Designing a minibinder for a DUF6916 domain-containing protein

The target, a DUF6916 domain-containing protein from Oceanospirillaceae: MEAITYDSMESLLGQQVTLSDQADNSVRLTISEVERTALDGDDWEAFAVSLEGQDDFRVPQGMYRLTHEAIGSGELFITAHGPTEYQAVISRKR

The starting 88-residue minibinder: GFGAAHLASAEEAEKLAPYDELDESPVRQQMLYLFYALGGDVDAAVIEAKDSQRRRLPKDPERRKRQEKEIERLAKKFKRELKALAAQ

Structure prediction before any mutation:
């Protein structure tokens, strides 16, 4: 059962999620955009989640755990686009 | 895995790379992640990597143009590496 899907992320637009590292440090990020990506089609489900942070922390690129009460938790690869701007690209075979 | 990352304070992160430059190592790491996430599909990984990098293009037209060129250069460079991995 996959916690991180296009539908689950879209349902959380505007809400905060918890992002944690393997040392159990965590921050709160706001889901600001959910868009299907160029690969999305009959063979692949592919989407990008835009995440906004705050000035008092940074999320370096890498693997993290995203948690929200409504969906549970899942792992994702985060890239940094600015000091408070992040993205995760999720792709899976249909 | 693709290495555990650690959340950082703003002070620690400011000593790293500037966000308005495209570094080779993070691009390679993302393309490798996508390659394995997409079941070893080189073309799919390249498509998604370029899409991802284009979503972070700067607003300044001069820097935007320069970074678009760099995205194409790095995508081509690491596509060759992914093809070699897929051939193993």
């Amino acid at each position: 059962m996959e916690a991180i899907t296009y539908d689950s992320m879209e349902s959380l637009l505007g809400q905060q999620v918890t992002l944690s590292d393997q040392a159990d440090n965590s921050v709160r990020l706001t889901i600001s955009e959910v868009e299907r990506t160029a690969l999305d089609g009959d063979d692949w489900e592919a989407f990008a989640v835009s995440l906004e942070g705050q000035d008092d922390f940074r999320v370096p690129q890498g693997m993290y755990r995203l948690t929200h009460e409504a969906i549970g938790s899942g792992e994702l690869f985060i890239t940094a686009h600015g000091p408070t701007e992040y993205q995760a690209v999720i792709s899976r075979k249909r | 895995g693709f290495g555990a990352a650690h959340l950082a304070s703003a002070e620690e992160a400011e000593k790293l790379a500037p966000y308005d430059e495209l570094d080779e190592s993070p691009v390679r790491q993302q393309m490798l992640y996508l390659f394995y996430a997409l079941g070893g599909d080189v073309d799919a990984a390249v498509i998604e990597a370029k899409d991802s990098q284009r979503r972070r293009l700067p607003k300044d037209p001069e820097r935007r143009k320069r970074q678009e060129k760099e995205i194409e250069r790095l995508a081509k460079k690491f596509k060759r590496e992914l093809k070699a991995l897929a051939a193993q």

The site is mostly beta strand. The binder's opening loop lies against target D21, V59 and Y64. Helix 1 crosses target Q61, F77 and W44, and helix 2 follows target E35 through L39.

All structures and outcomes here express a prediction model's view of the interface, not a laboratory measurement. Each mutant carries two binder swaps and is compared with the parent sequence, the best design so far. Swaps carry forward only where stated.

Q: Sort P26G with Y33F into one of three predicted bins: stronger binder, weaker binder, or no change.

A: No change. Phenylalanine rests on target M63 and F77 as tyrosine does, suggesting that the hydroxyl is dispensable. Binder position 26 hydrogen-bonds to target Q61 through its backbone, which glycine preserves.

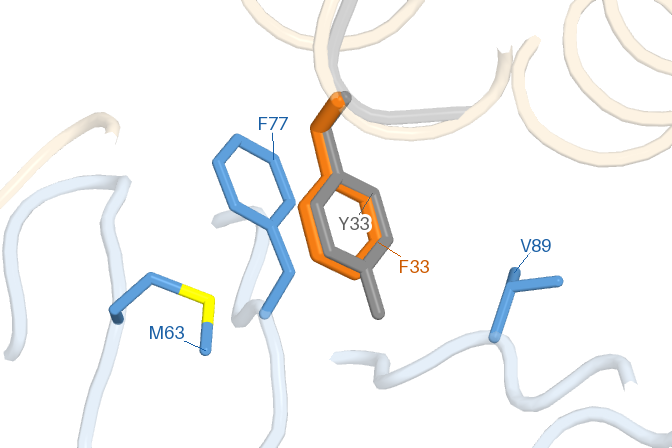
Y33F beside target M63, F77 and V89, with the old side chain gray, the new one orange and target residues blue. Throughout, dashed lines are the polar contacts of just the one model drawn; the text counts only contacts that most of the models share.

Q: Any predicted binding benefit from S9D with I47T?

A: No benefit, no harm. Binder loop position 9 has little contact to lose, and on helix 2 the smaller, polar threonine still meets target A38 and L39.

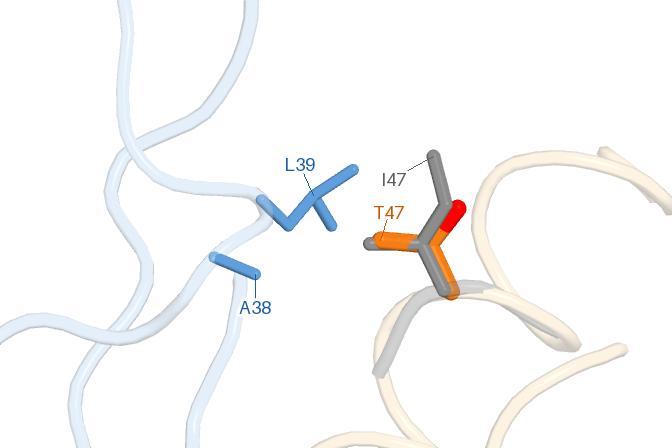
I47T beside target A38 and L39.

Q: Is the E14R, D51S mutant predicted to bind more strongly?

A: No, it appears to bind more weakly. Binder D51 sits against target T37 and A38 and hydrogen-bonds to the latter's backbone. The shorter serine loses all of this, which is the likelier cause, since binder position 14 makes no lasting contact before or after.

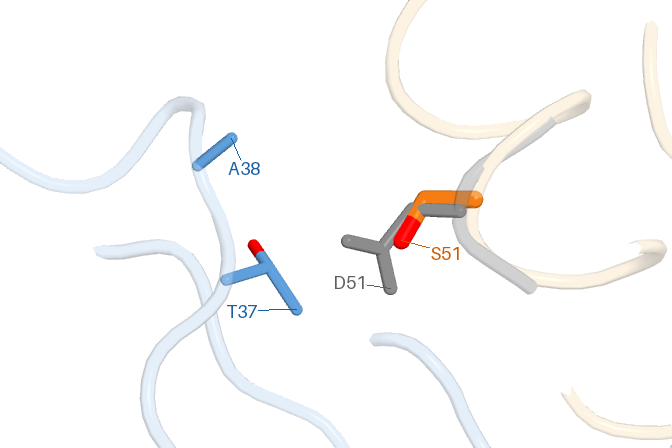
D51S beside target T37 and A38.

Q: Characterise the predicted effect of Q29E with E48N.

A: Unfavourable: modelled binding suffers. Binder position 29 keeps its contacts with target Q61 and F77. Asparagine at 48 stays on target L39 but trades hydrogen bonds with target T37 and the L39 backbone for one with S91, apparently a poor exchange.

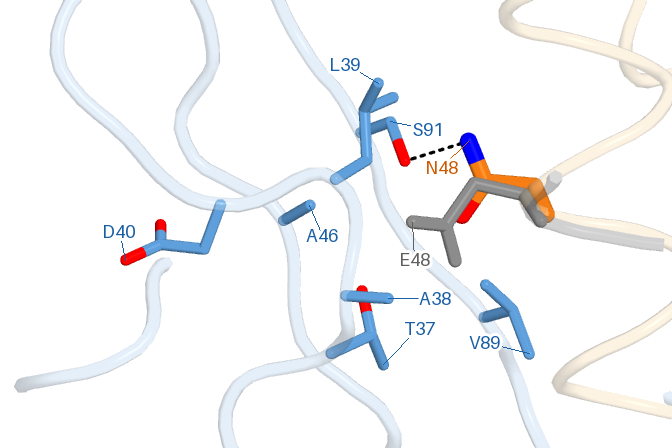
E48N near target T37, L39, V89 and S91.

Q: Does E14I with Q30N reduce predicted binding?

A: Yes, greatly. Binder position 14 stays clear of the target, and the shorter amide at 30 still meets target F77 and T79. However, the binder shifts, separating its A5 from target Y64 and its L7 from target N25 and S26. The local contacts do not explain the shift.

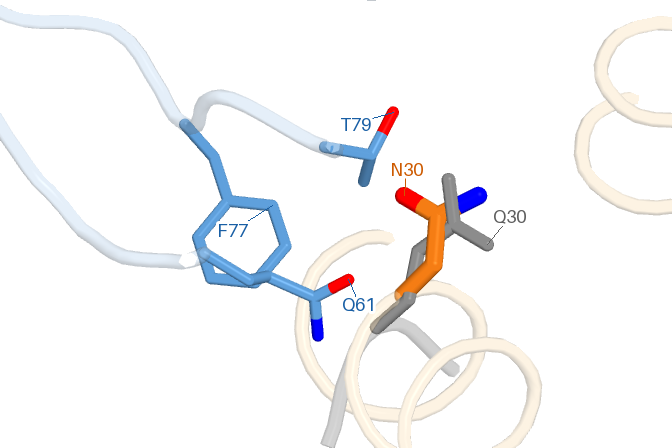
Q30N beside target Q61, F77 and T79.

Q: True or false: the I47V, E48D mutant is predicted to outperform the parent sequence.

A: False, it would fall far behind. Valine mostly withdraws from target A38 and L39, while aspartate keeps glutamate's hydrogen bonds and adds others. Helix 1 gains some contacts but loses others with target Q61, M63 and F77. Perhaps the shorter acid reaches its partners at the expense of fit elsewhere.

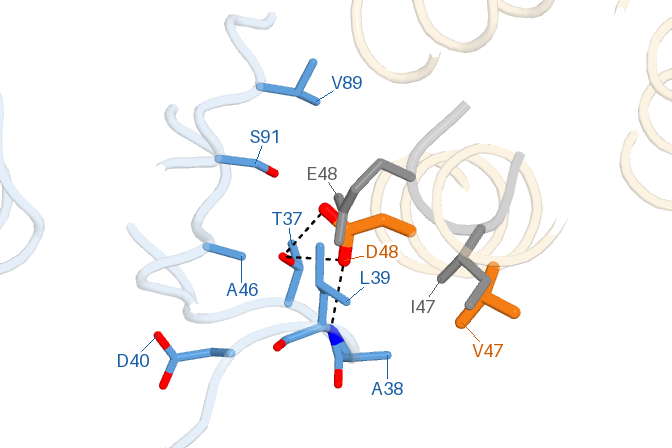
E48D and I47V near target T37, A38, L39 and S91.

Q: Where does the prediction put G3A with I47V: stronger binder, weaker binder, or no change?

A: No change. Binder position 3 loses a glancing contact with target M63, and valine retains target L39 but not A38. Its tolerance here points to E48D as the previous mutant's main problem.

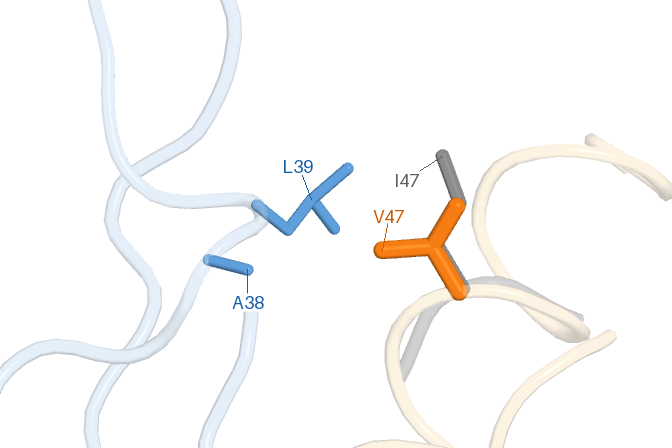
I47V beside target A38 and L39.

Q: Any predicted binding benefit from D41L with D51Q?

A: None. The pair is a severe liability. It removes the acid that bonds to the target A38 backbone and puts a hydrophobic group in the loop near target W44. The mutant cannot be placed reliably, so its contacts offer no explanation.

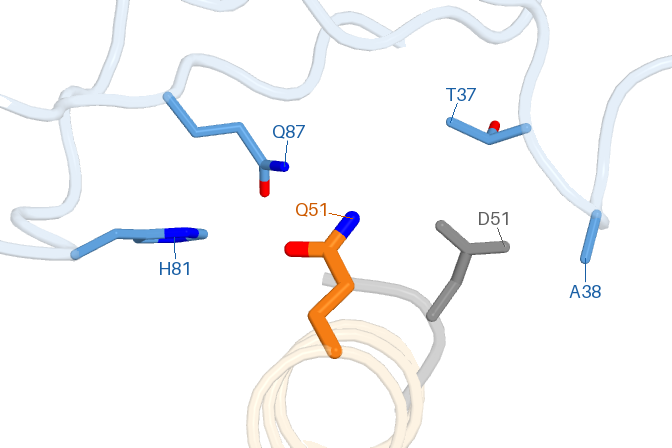
D51Q, laid onto the earlier design's pose, near target T37, A38, H81 and Q87.

Q: Is the A5L, D51E mutant predicted to bind more strongly?

A: No, it appears to bind far more weakly. Leucine loses alanine's contact with target Y64, and binder L7 loses its hydrogen bond to target D21. Glutamate keeps aspartate's charge and its contact with target T37, but not the bond to target A38. Both replacements may be too long.

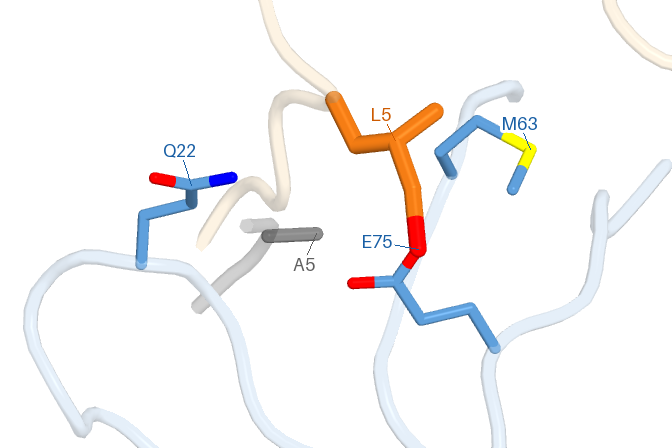
A5L near target Q22, M63 and E75, with the old binder laid onto the new pose.

Q: Characterise the predicted effect of L34I with S52G.

A: Strongly unfavourable. Isoleucine sits more fully against target V89, and glycine's backbone takes over serine's hydrogen bond to target Q87. Yet binder P26 and Q29 both lose their bonds to target Q61. Glycine may loosen helix 2, or branched isoleucine may displace helix 1.

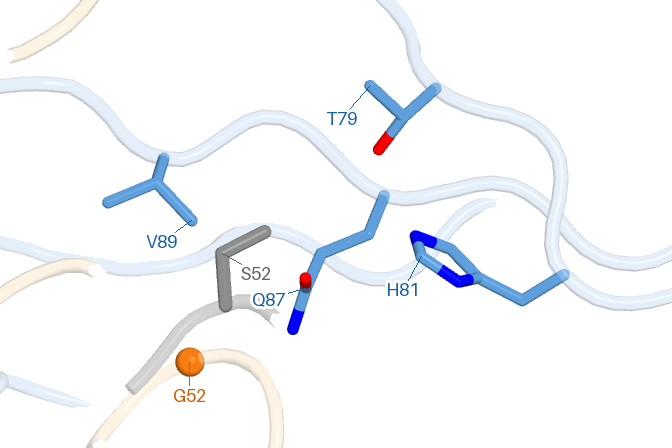
S52G near target T79, H81, Q87 and V89.

Q: Does A5V with L38K reduce predicted binding?

A: Yes, sharply. Binder position 5 moves from target Y64 to P60. Lysine hydrogen-bonds to target S91 but brings a charge beside hydrophobic target L39 and W44, where leucine plausibly fits better. Either swap could be responsible.

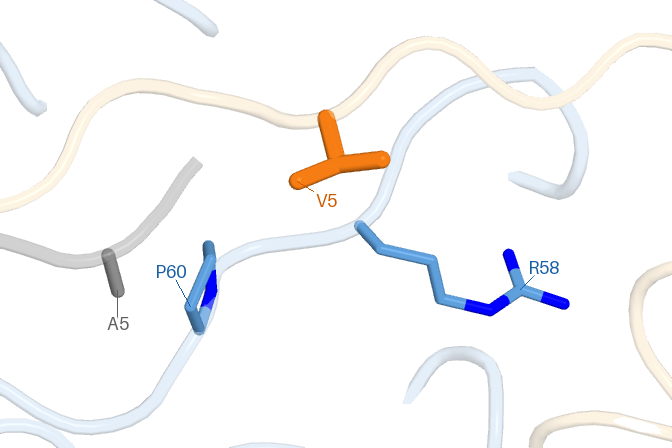
A5V near target R58 and P60, with the old binder laid onto the new pose.

Q: True or false: the E14D, E48F mutant is expected to bind better than the parent sequence.

A: False, the two would roughly tie. Phenylalanine gives up glutamate's hydrogen bonds and lies against target L39, W44 and S91, while previously unengaged binder position 14 forms a salt bridge with target R58. These gains may offset the losses, which include both hydrogen bonds to target Q61.

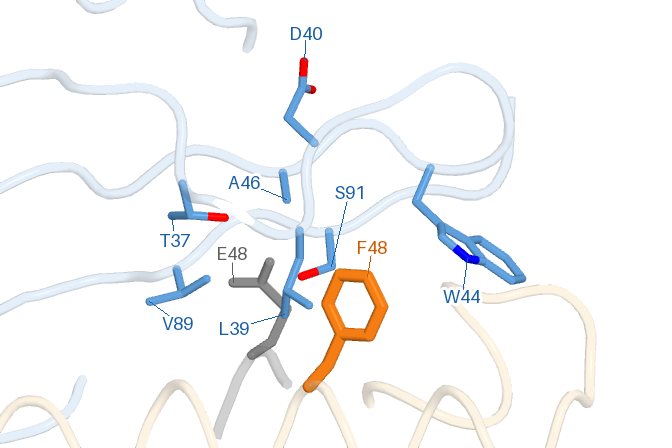
E48F near target T37, L39, W44 and S91.

Q: Sort H6N with A44V by predicted binding: stronger, weaker, or no change.

A: Much weaker. Binder position 6 still only grazes the target, position 44 still meets target L39, and binder Q30 loses target T79. These small changes do not explain the drop, though valine is bulkier than alanine and less suited to a helix.

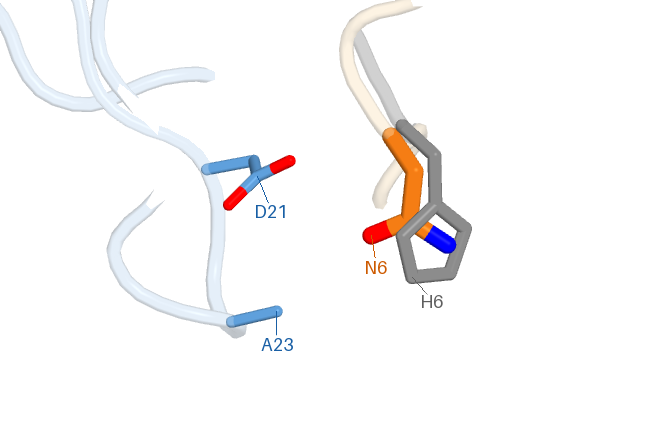
H6N beside target D21 and A23.

Q: Any binding benefit from Q29E with G39E?

A: Yes, a predicted benefit, and this mutant becomes the parent sequence. Where glycine has no lasting contact, binder loop residue E39 forms a salt bridge with target K93. Binder E29 preserves glutamine's hydrogen bond to target Q61 and its contact with target F77. The new charge pair is a plausible cause, although neither swap is tested alone.

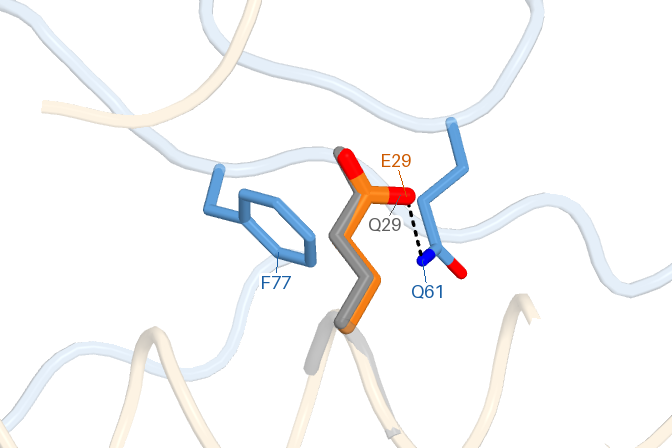
Q29E beside target Q61 and F77.

Q: Is the A44V, E48R mutant predicted to bind more strongly?

A: No, it appears to bind far more weakly. No dependable arrangement emerges, so the new contacts are unknown. Both original residues face target L39, where extra bulk may crowd the fit, and arginine also reverses glutamate's charge.

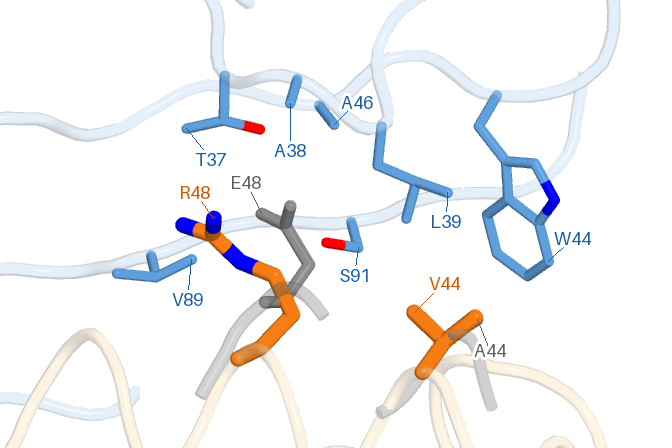
E48R and A44V near target T37, L39 and W44.

Q: Characterise the predicted effect of P26I with E29R.

A: Unfavourable: modelled binding declines. Isoleucine touches target Q61 and arginine stays on target F77, but both positions lose their hydrogen bonds to target Q61. Binder S52 also loses its bond to target Q87. Together, these polar losses may explain the decline.

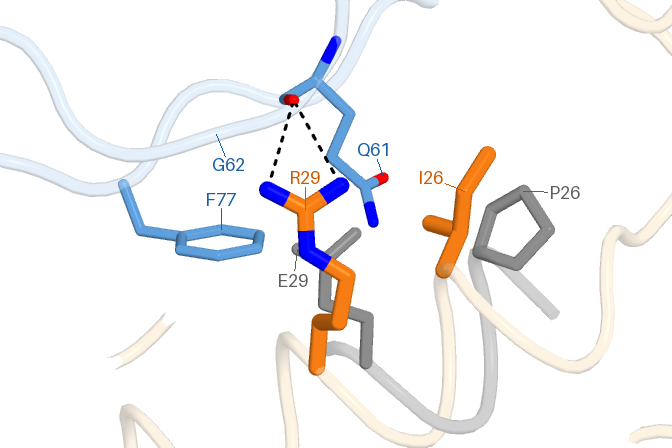
E29R and P26I beside target Q61, G62 and F77.

Q: Does H6S with P26E reduce predicted binding?

A: No, it increases it, and both swaps join the parent sequence. Serine, like histidine, only brushes target D21, P60 and Y64. Glutamate keeps proline's backbone bond to target Q61 and also rests against that residue. Binder G3 gains a backbone hydrogen bond with target M63, while binder E48 loses one to target L39. A better-seated loop or the added packing could account for the gain.

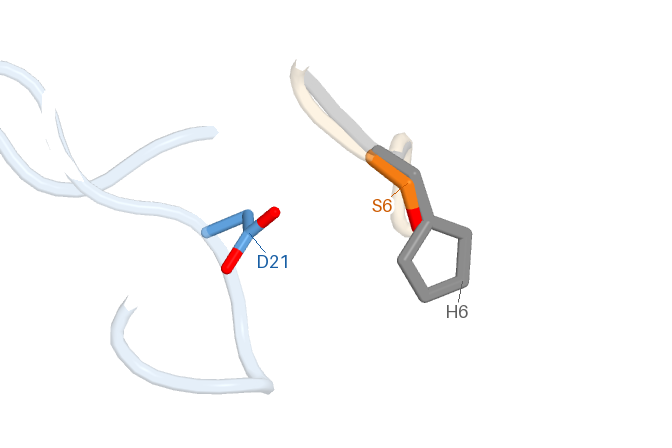
H6S beside target D21.

Q: True or false: the A8V, S9P mutant is predicted to outperform the parent sequence.

A: False, they would be about level. Valine keeps alanine's backbone hydrogen bond with target R58 and adds contact with target P60. Proline, like serine, merely skims target D56 and F57. These loop side chains seem to matter little.

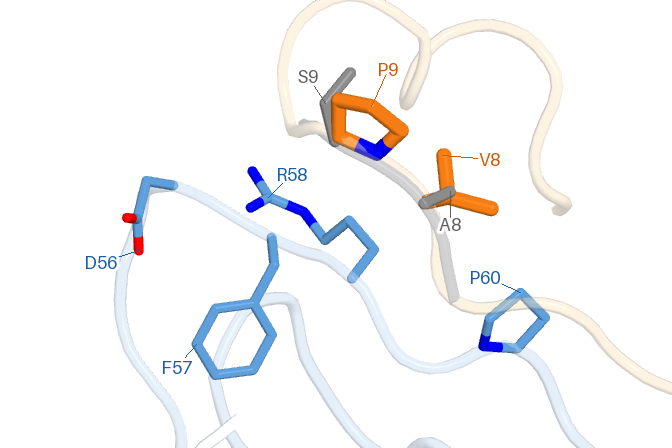
A8V and S9P near target D56, F57, R58 and P60.

Q: Which predicted bin fits L38A with I47Y: stronger binder, weaker binder, or no change?

A: Weaker binder. Alanine keeps target W44 but loses leucine's reach to target L39 and S91. Tyrosine makes fuller contact with target A38 and L39, yet binder D51 loses its bond to the target A38 backbone. Lost packing, crowding by the ring, or both may be responsible.

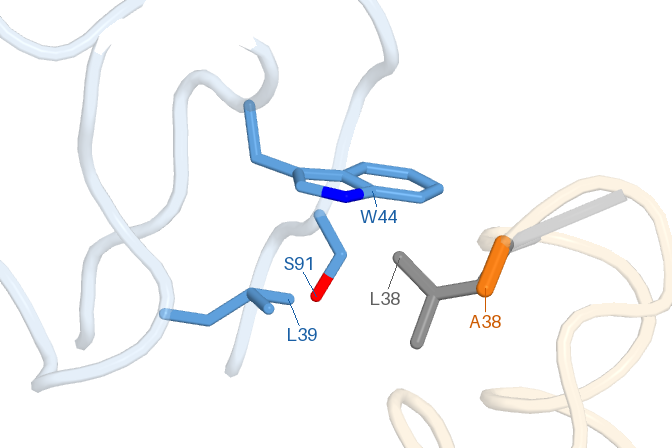
L38A beside target L39, W44 and S91.

The best design carries H6S, P26E, Q29E and G39E. Its interface is confidently modelled, and it is predicted to bind better than the start.

Its sequence: GFGAASLASAEEAEKLAPYDELDESEVREQMLYLFYALEGDVDAAVIEAKDSQRRRLPKDPERRKRQEKEIERLAKKFKRELKALAAQ

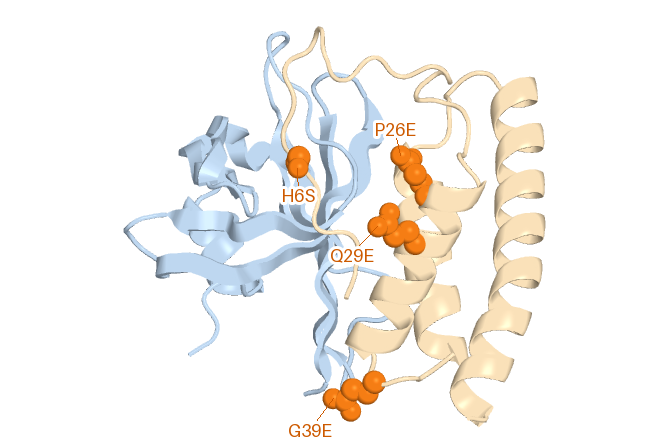
The final complex, with the target pale blue, the binder pale orange and side chains that differ from the start as orange spheres.

The predictions favour a binder that spreads its packing across the site. Binder L7 lies on target V27, V59 and Y64, binder Y19 on target A80 through P83, an aromatic ring at binder position 33 on target M63 and F77, and binder L38 on target L39 and W44. Helix 2 adds polar links, from binder D51 to the target A38 backbone, binder S52 to target Q87, and binder R55 to target E35.

They also favour glutamates at binder positions 26 and 29 beside target Q61 and at 39 beside target K93, along with serine at 6. Binder position 48 suits glutamate, although phenylalanine ties when paired with E14D. Binder positions 8 and 9 tolerate change, and 47 accepts threonine or valine.

Because the swaps come in pairs, blame on any one is tentative. Within the binder, the predictions argue against enlarging A5 or A44, shortening Q30, replacing L38 or D51, putting glycine at 52 or arginine at 29, and using aspartate, asparagine or arginine at 48.